The starting design is an antibody Fv modelled against the cyclin-dependent kinases regulatory subunit of flowering plants (Mesangiospermae), where it sits across a patch of strands and neighbouring loops.

Target: MGQIQYSEKYFDDTYEYRHVVLPPDVAKLLPKNRLLSENEWRAIGVQQSRGWVHYAIHRPEPHIMLFRRPLNYQQQQENQAQQAMLAK

Starting design: VH: QVQLQQSGPRLVRPSQTLSLTCAISGDSRSIRRYIWSWIRQSPSRGLEWLGRTQVGSSRRDDYAVSVKSRITVNPDTSRNQFTLQLNSVTPEDTALYYCARLGFIPHSPYHYFAYWGQGTLVTVSS VL: QSALTQPASVSGSPGQSITISCTGTSSDVGSIYGISWYQQHPDKAPKVLLYELTKRASGVSSRFSGSKSGNTASLTISGLQAEDQADYHCSSDTLGTKAVFGGGTKLTVL

Predicted structure:
Amino acid sequence: MGQIQYSEKYFDDTYEYRHVVLPPDVAKLLPKNRLLSENEWRAIGVQQSRGWVHYAIHRPEPHIMLFRRPLNYQQQQENQAQQAMLAK
Amino acid sequence: QVQLQQSGPRLVRPSQTLSLTCAISGDSRSIRRYIWSWIRQSPSRGLEWLGRTQVGSSRRDDYAVSVKSRITVNPDTSRNQFTLQLNSVTPEDTALYYCARLGFIPHSPYHYFAYWGQGTLVTVSS
Amino acid sequence: QSALTQPASVSGSPGQSITISCTGTSSDVGSIYGISWYQQHPDKAPKVLLYELTKRASGVSSRFSGSKSGNTASLTISGLQAEDQADYHCSSDTLGTKAVFGGGTKLTVL
């Protein structure tokens, strides 16, 4: 049983990105030619923080899932949590 | 437009440390946003990837097996530059050294060497 | 010894098409879909031509194209011109680890 492999993040001016490499036994669970919702990719075993979007299919190698989220998303969520805590 | 400007000594004695600097200009974005590499070229070995660094949220470095015990690539975000240090050099380290920035490809997990520095010829000899 | 094998040299006449191969022979070379190609004129830094096997970099002529057969990636230059005389390098990006270069191919335009 292979393990799901998670890349380090990489960036452009708008998004941060990550790819996730599924082992064969997990990759068999992927629907063909369809992007997965957060609930769906968590259900097949992908574990990562909130906000990641399965945004594209790498058709030559569909077992490599492509994720992105808004740049600085985690910092924004931490700032919002701190603001809520300070407001009480 | 992005420019990668290399600097460093052209002559290094055997057993010493080769140290080169690559400064980024023409882009106000932090060095934290990209992946940075060193590549060298010699007549006997052609182009040889040496290593890369990515600062990101947690720093990641990857080095070629051939130099892994001797190499360090260090980012310097305050000066918007990164360096190559290659320890214990021999004449076989004589080469033209390039720094490069990796380009990422939307909808793909792969990268390529999008921007290159001008090259620095380093000679290792007594 | 490079893990990506290229012919040392190729030649062609103006107007002809030529093909340069890049073959991976071990697990160290990663996926063929991570292949990129670089053109290098004398005393110049390499310049990217193709990435992700077939995609042309900005400003690169459609005379340059990429393809694959098995473990071999190919760069084809159609309508060969004198300025195409240069060294050509293939490179493979290995997911999450390393990059490797082929040995390089000198193209002579006769």
């Amino acid at each position: 049983m292979g393990q799901i492999q998670y890349s380090e993040k990489y960036f452009d001016d708008t998004y941060e990105y990550r790819h996730v490499v599924l082992p064969p036994d997990v990759a068999k669970l992927l629907p063909k030619n369809r992007l997965l919702s957060e609930n769906e990719w968590r259900a097949i075993g992908v574990q990562q923080s909130r906000g990641w979007v399965h945004y594209a299919i790498h058709r030559p190698e569909p077992h490599i899932m492509l994720f992105r989220r808004p740049l600085n998303y985690q910092q924004q969520q931490e700032n919002q949590a701190q603001q809520a805590m300070l407001a009480k | 437009q992005v420019q990668l400007q290399q600097s460093g000594p052209r002559l290094v004695r055997p057993s010493q440390t080769l140290s080169l600097t690559c400064a980024i200009s023409g882009d106000s974005r932090s060095i934290r946003r990209y992946i940075w590499s060193w590549i060298r070229q010699s007549p006997s070995r052609g182009l040889e990837w040496l290593g890369r660094t990515q600062v990101g949220s947690s720093r990641r470095d990857d080095y070629a097996v051939s130099v892994k015990s001797r190499i360090t690539v260090n980012p310097d975000t305050s000066r918007n530059q990164f360096t190559l240090q290659l320890n214990s050099v021999t004449p076989e380290d004589t080469a033209l050294y390039y720094c490069a920035r990796l380009g990422f490809i939307p909808h793909s997990p792969y990268h390529y060497f999008a921007y290159w520095g001008q090259g620095t010829l380093v000679t290792v000899s007594s | 010894q490079s893990a990506l094998t290229q012919p040392a040299s190729v030649s062609g006449s103006p107007g002809q098409s030529i093909t340069i191969s890049c073959t991976g022979t071990s697990s160290d070379v990663g996926s063929i879909y991570g292949i990129s190609w670089y053109q290098q004129h004398p005393d110049k830094a390499p310049k990217v031509l193709l990435y992700e096997l077939t995609k042309r970099a900005s400003g690169v002529s459609s005379r340059f194209s990429g393809s694959k057969s098995g473990n071999t990636a190919s760069l084809t230059i159609s309508g060969l011109q004198a300025e195409d005389q240069a060294d050509y390098h293939c490179s493979s990006d290995t997911l999450g680890t390393k990059a490797v270069f082929g040995g390089g191919t000198k193209l002579t335009v006769l």

Numbering is sequential along each chain; binder residues are marked VH or VL. In CDR-H3, VH F104 rests on target Y10, F11 and Y17, VH H107 on target Y55 and A56, VH P109 on target H19, H58, I64 and L66, VH Y110 on target H58 and E61, and VH H111 on target Y10. CDR-H2 reaches target E8 and K9, while VL meets target H19, P60 and E61. All structures and outcomes here are computed, and real binding may differ.

For VH Y110L, predicted binding is lower than for the starting design, which remains the parent (the best design so far). The tyrosine lies against target H58 and hydrogen-bonds to target E61; with leucine, the binder cannot be placed reliably. Losing both the ring and its hydroxyl is the likely cost.

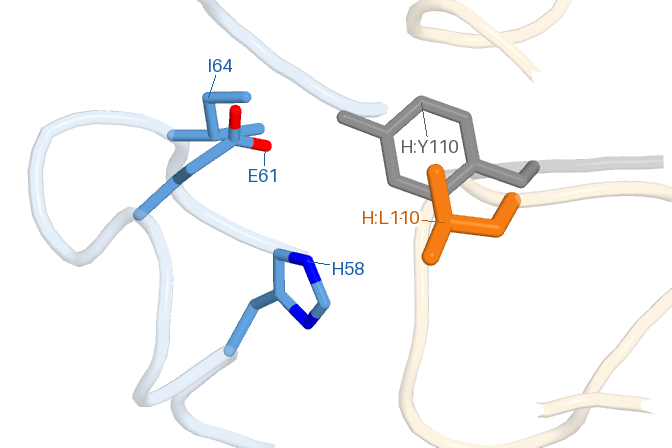
VH Y110L beside target H58, E61 and I64, with the old side chain gray, the new one orange and target residues blue. Throughout, dashed lines are the polar contacts of just the one model drawn; the description keeps to bonds found in a majority of the models.

Per the model, binding after VH S108N moves upward, and this design becomes the parent. The CDR-H3 serine grazes target Y10, H58 and L66, and the asparagine only L66. The gain may be indirect, since contacts appear between VH R33 and target F11, VH P106 and target Y17, and VL L95 and target I64.

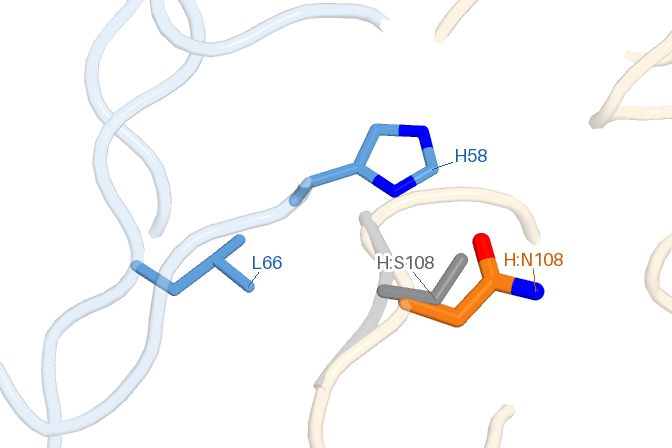
VH S108N with target H58 and L66.

After VH S58Y, R60H and F104H, the binder likely binds far more loosely. In CDR-H2, VH Y58 trades the serine's hydrogen bond to target E8 for one to target K9, and VH position 60 stays peripheral. VH H104 keeps target Y10 but loses F11 and Y17. Some contacts form elsewhere, but the hydrogen bonds from VH Q54 to target K9 and VH H107 to target Y55 disappear. A smaller, more polar ring plausibly suits the aromatic patch less, though that change is not isolated.

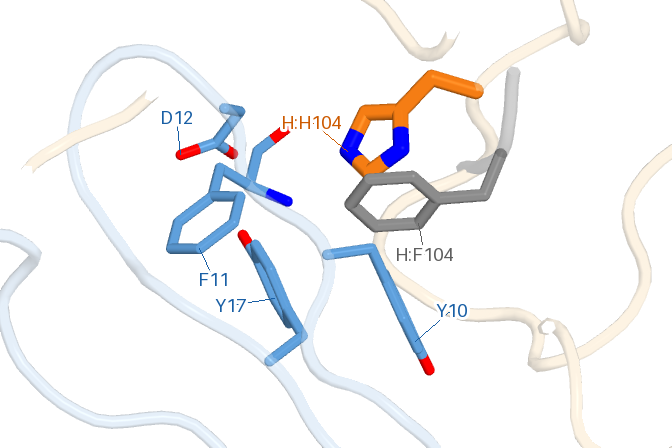
VH F104H with target Y10, F11, D12 and Y17.

If VH Q54R and VL Y33A are made, the binder is expected to bind much worse. In the parent, VH Q54 in CDR-H2 touches target E8 and hydrogen-bonds to the backbone of target K9, while VL Y33 in CDR-L1 covers target P60. The variant has no dependable placement. Arginine may fit poorly beside a lysine, and alanine removes a ring from a proline surface; either could be responsible.

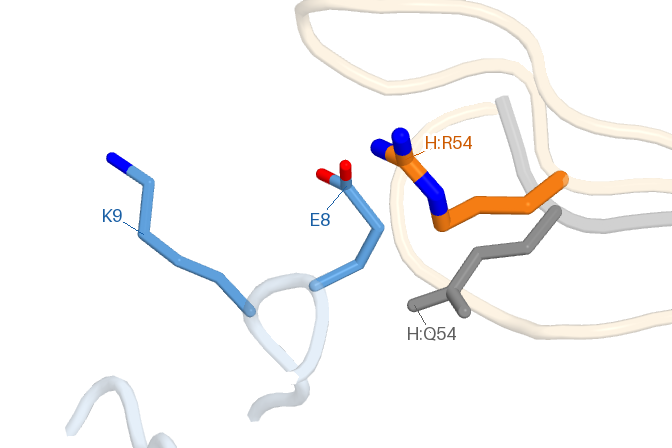
VH Q54R laid onto the parent's pose, with target E8 and K9.

The modelled complex suggests that VL T97S with VL A99W tightens binding, and both changes are carried forward. Neither CDR-L3 position makes lasting contact with the target, before or after. VH R59 in CDR-H2 gains packing and a salt bridge with target E8, but the contacts do not explain how the VL changes bring this about.

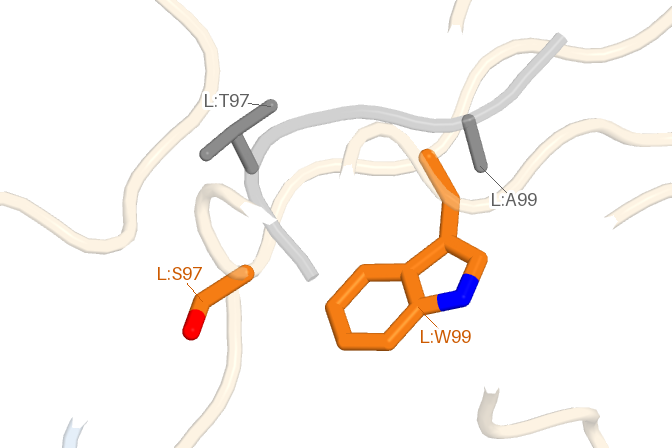
VL T97S and A99W, with no target residue near enough to draw.

If the binder undergoes VH F104E, its complex is predicted to form far less readily. Phenylalanine nestles among target Y10, F11 and Y17, whereas the glutamate design finds no settled position. A carboxylate is probably costly to bury among these rings, especially near target D12.

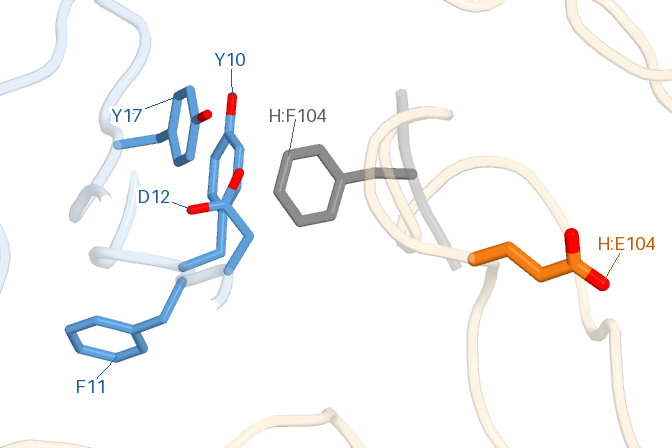
VH F104E laid onto the parent's pose, with target Y10, F11, D12 and Y17.

For VH R59N, F104A and H107V together, computed binding is much lower. They replace the side chains that pair with target E8, fill the aromatic patch and lean on target Y55 and A56. The resulting pose is uncertain, and the loss cannot be divided among the three.

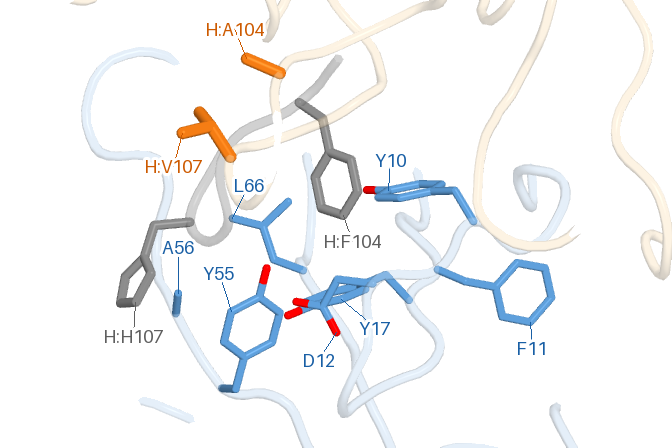
VH H107V and F104A laid onto the parent's pose, with target Y10, F11, Y17, Y55 and A56.

Per the model, binding after VH P109D and Y110F moves sharply downward. The parent's proline sits among target H19, H58, I64 and L66, and its tyrosine donates a hydrogen bond to target E61. No trustworthy pose emerges for the variant. Aspartate would bring charge to a largely nonpolar site, and phenylalanine lacks the hydroxyl, so both may contribute.

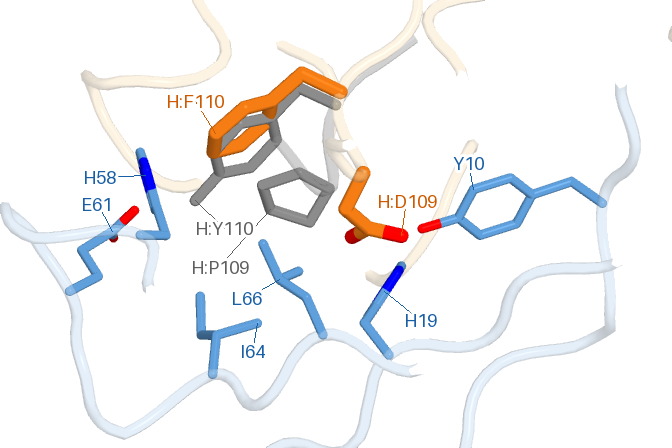
VH P109D and Y110F laid onto the parent's pose, with target H19, H58, E61, I64 and L66.

After VH R33K, P106S and N108Q, the binder likely binds much more weakly. In the current parent, VH R33 in CDR-H1 forms a salt bridge with target D13, VH P106 lies on target Y17, and VH N108 hydrogen-bonds to target H58. The variant's placement is unresolved. Two changes keep their chemistry but alter reach, and the third may loosen the loop; none is tested alone.

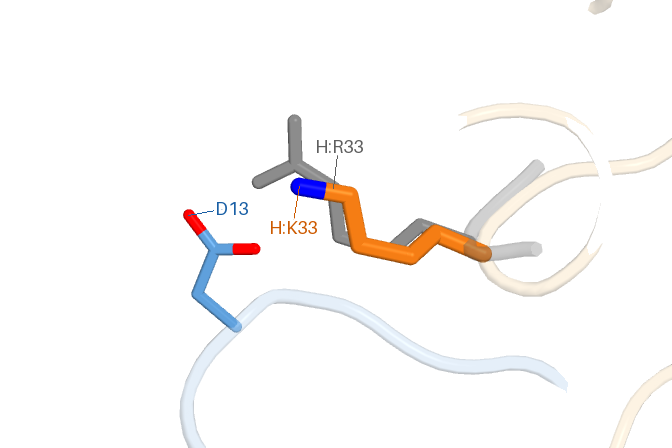
VH R33K laid onto the parent's pose, with target D13.

With VH H107I and VL Y33T, the binder is expected to bind far worse. The histidine presses on target Y55 and A56 and bonds to Y55 through its backbone. Isoleucine only brushes the area, and the backbone bond passes to VH P106. VL T33 keeps target E61 but loses P60, and the VH R59 salt bridge also goes. Thinner packing in both chains may account for the drop.

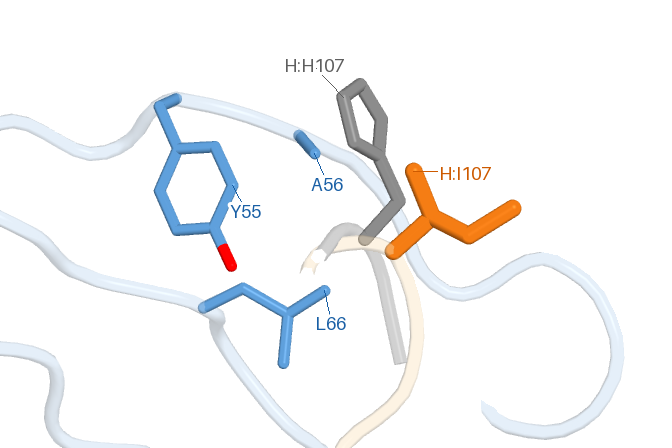
VH H107I with target Y55, A56 and L66.

The modelled complex suggests that VH S57N, VH H107M and VL L95I greatly loosen binding. Methionine preserves the histidine's contacts with target Y55 and A56, so the cause may lie elsewhere. VL I95 gives up the leucine's hold on target H19. VH position 57 stays marginal, but nearby VH R59 loses target E8, which VH R60 now touches without a salt bridge.

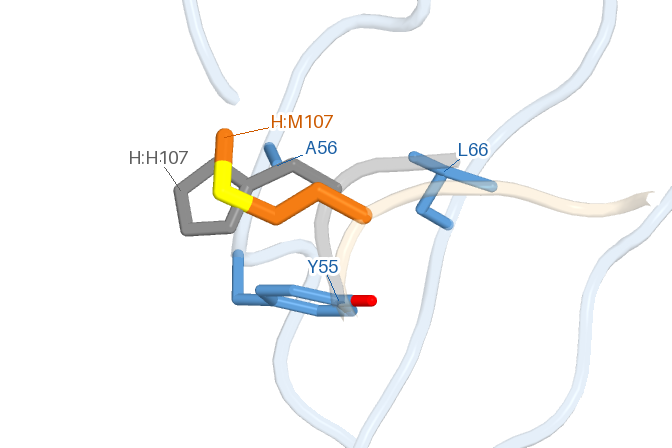
VH H107M with target Y55, A56 and L66.

If the binder undergoes VH H107S and VL D28E, its complex is predicted to form much less readily. VL position 28 has no stable target contact either way. VH S107 leaves target Y55 and A56 and merely skims H58, and the binder shifts. VH P106 takes over the bond to target Y55 and VH R60 the salt bridge to target E8, while VL L95 loses target H19. These substitute contacts apparently do not compensate.

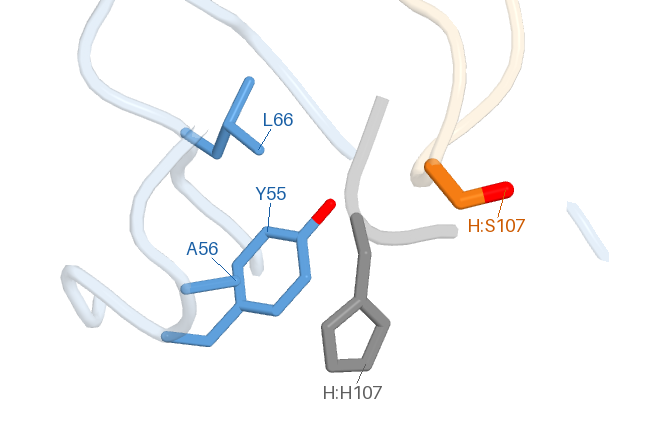
VH H107S with target Y55, A56 and L66.

For VH F104D, N108D and Y110P, predicted binding is far lower. The parent's residues engage the aromatic patch, target H58 and target E61; the variant cannot be positioned with any certainty. Removing two rings, adding two negative charges and constraining the backbone could each disrupt CDR-H3.

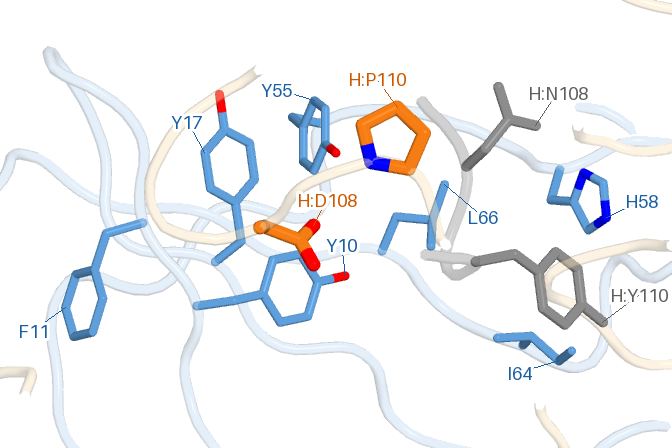
VH N108D and Y110P laid onto the parent's pose, with target Y10, Y55, H58, I64 and L66.

Per the model, binding after VH P109N and VL S31K falls steeply. The proline's fit against target H19, H58, I64 and L66 and the serine's hydrogen bond to target E61 give way to an ill-defined complex. As with aspartate, a polar replacement for the proline may be unwelcome. Lysine complements a glutamate in charge but may be too long here.

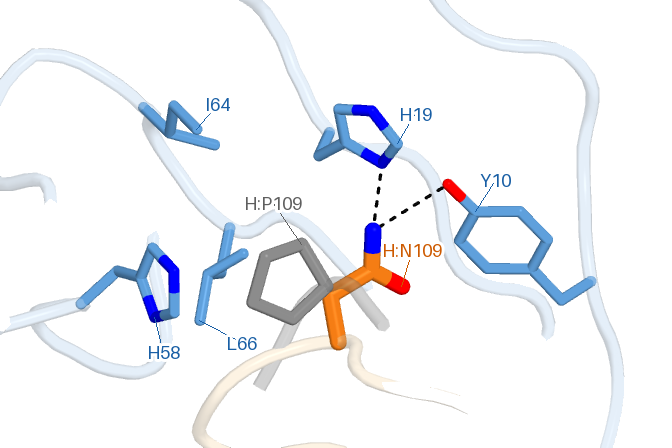
VH P109N with target Y10, H19, H58, I64 and L66.

After VH H111F, the binder likely binds far more loosely. Phenylalanine keeps the histidine's contact with target Y10 and adds target H19, which VL L95 loses. At target E8, VH I35 and R52 replace VH R59, with R52 supplying the salt bridge. The contacts do not clearly explain so large a loss; histidine's smaller size or polarity may matter.

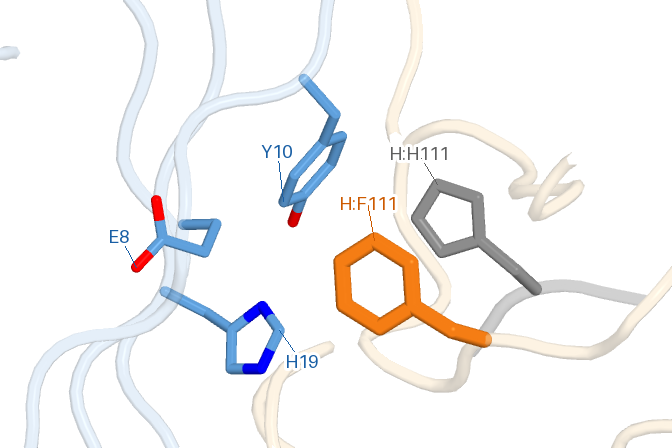
VH H111F with target E8, Y10 and H19.

If VH I105T, H107G and N108S are made, the binder is expected to bind better, and all three are kept. VH position 105 has no persistent target contact in either form. VH G107 sheds the packing on target Y55 and A56 but retains the backbone bond to Y55. VH S108 loses the asparagine's bond to target H58 and lightly touches target Y10, Y55 and L66. These losses do not explain a gain. Glycine may let the loop adopt an easier backbone shape, but no design isolates it.

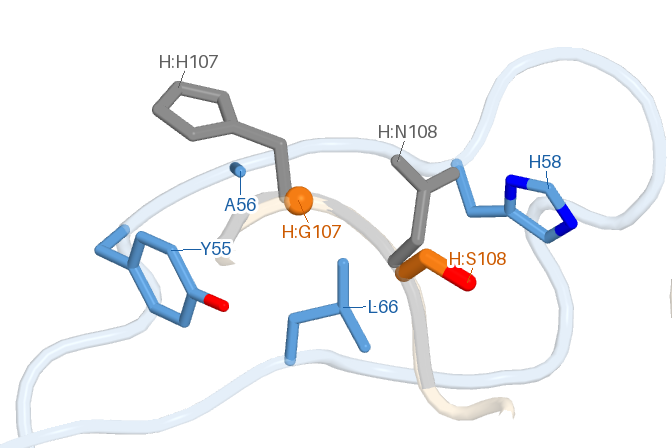
VH H107G and N108S with target Y55, A56, H58 and L66.

This design is the best overall, with a confidently modelled interface and far better predicted binding than the start. It carries VH I105T, VH H107G, VL T97S and VL A99W, with VH position 108 back at serine.

Final design: VH: QVQLQQSGPRLVRPSQTLSLTCAISGDSRSIRRYIWSWIRQSPSRGLEWLGRTQVGSSRRDDYAVSVKSRITVNPDTSRNQFTLQLNSVTPEDTALYYCARLGFTPGSPYHYFAYWGQGTLVTVSS VL: QSALTQPASVSGSPGQSITISCTGTSSDVGSIYGISWYQQHPDKAPKVLLYELTKRASGVSSRFSGSKSGNTASLTISGLQAEDQADYHCSSDTLGSKWVFGGGTKLTVL

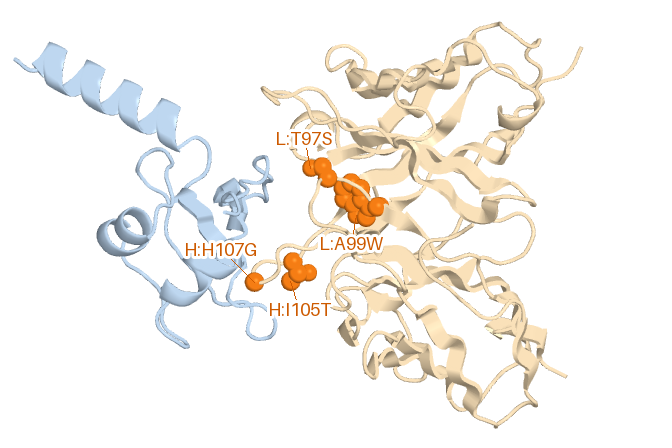
The whole final complex, with the target pale blue, the binder pale orange and side chains that differ from the start as orange spheres.

The predictions favor a CDR-H3 that lays rings on the target's aromatic and nonpolar surface. That means phenylalanine at VH 104 for target Y10, F11 and Y17, proline at VH 109 for target H19, H58, I64 and L66, tyrosine at VH 110 for target H58 and E61, and histidine at VH 111 for target Y10. Single changes support all of these except the proline, which is only changed in combination. At VH 107, the favored designs have histidine or glycine with a backbone bond to target Y55, though that bond alone is no guarantee.

Around this core, the best design pairs VH R33 with target D13 and VH R59 with target E8. VH Q54 bonds to the backbone of target K9, VL S31 bonds to target E61, and VL Y33 covers target P60. The predictions argue against acidic or small residues at VH 104, polar ones at VH 109, loss of the tyrosine at VH 110 and phenylalanine at VH 111, even though that last change adds contacts.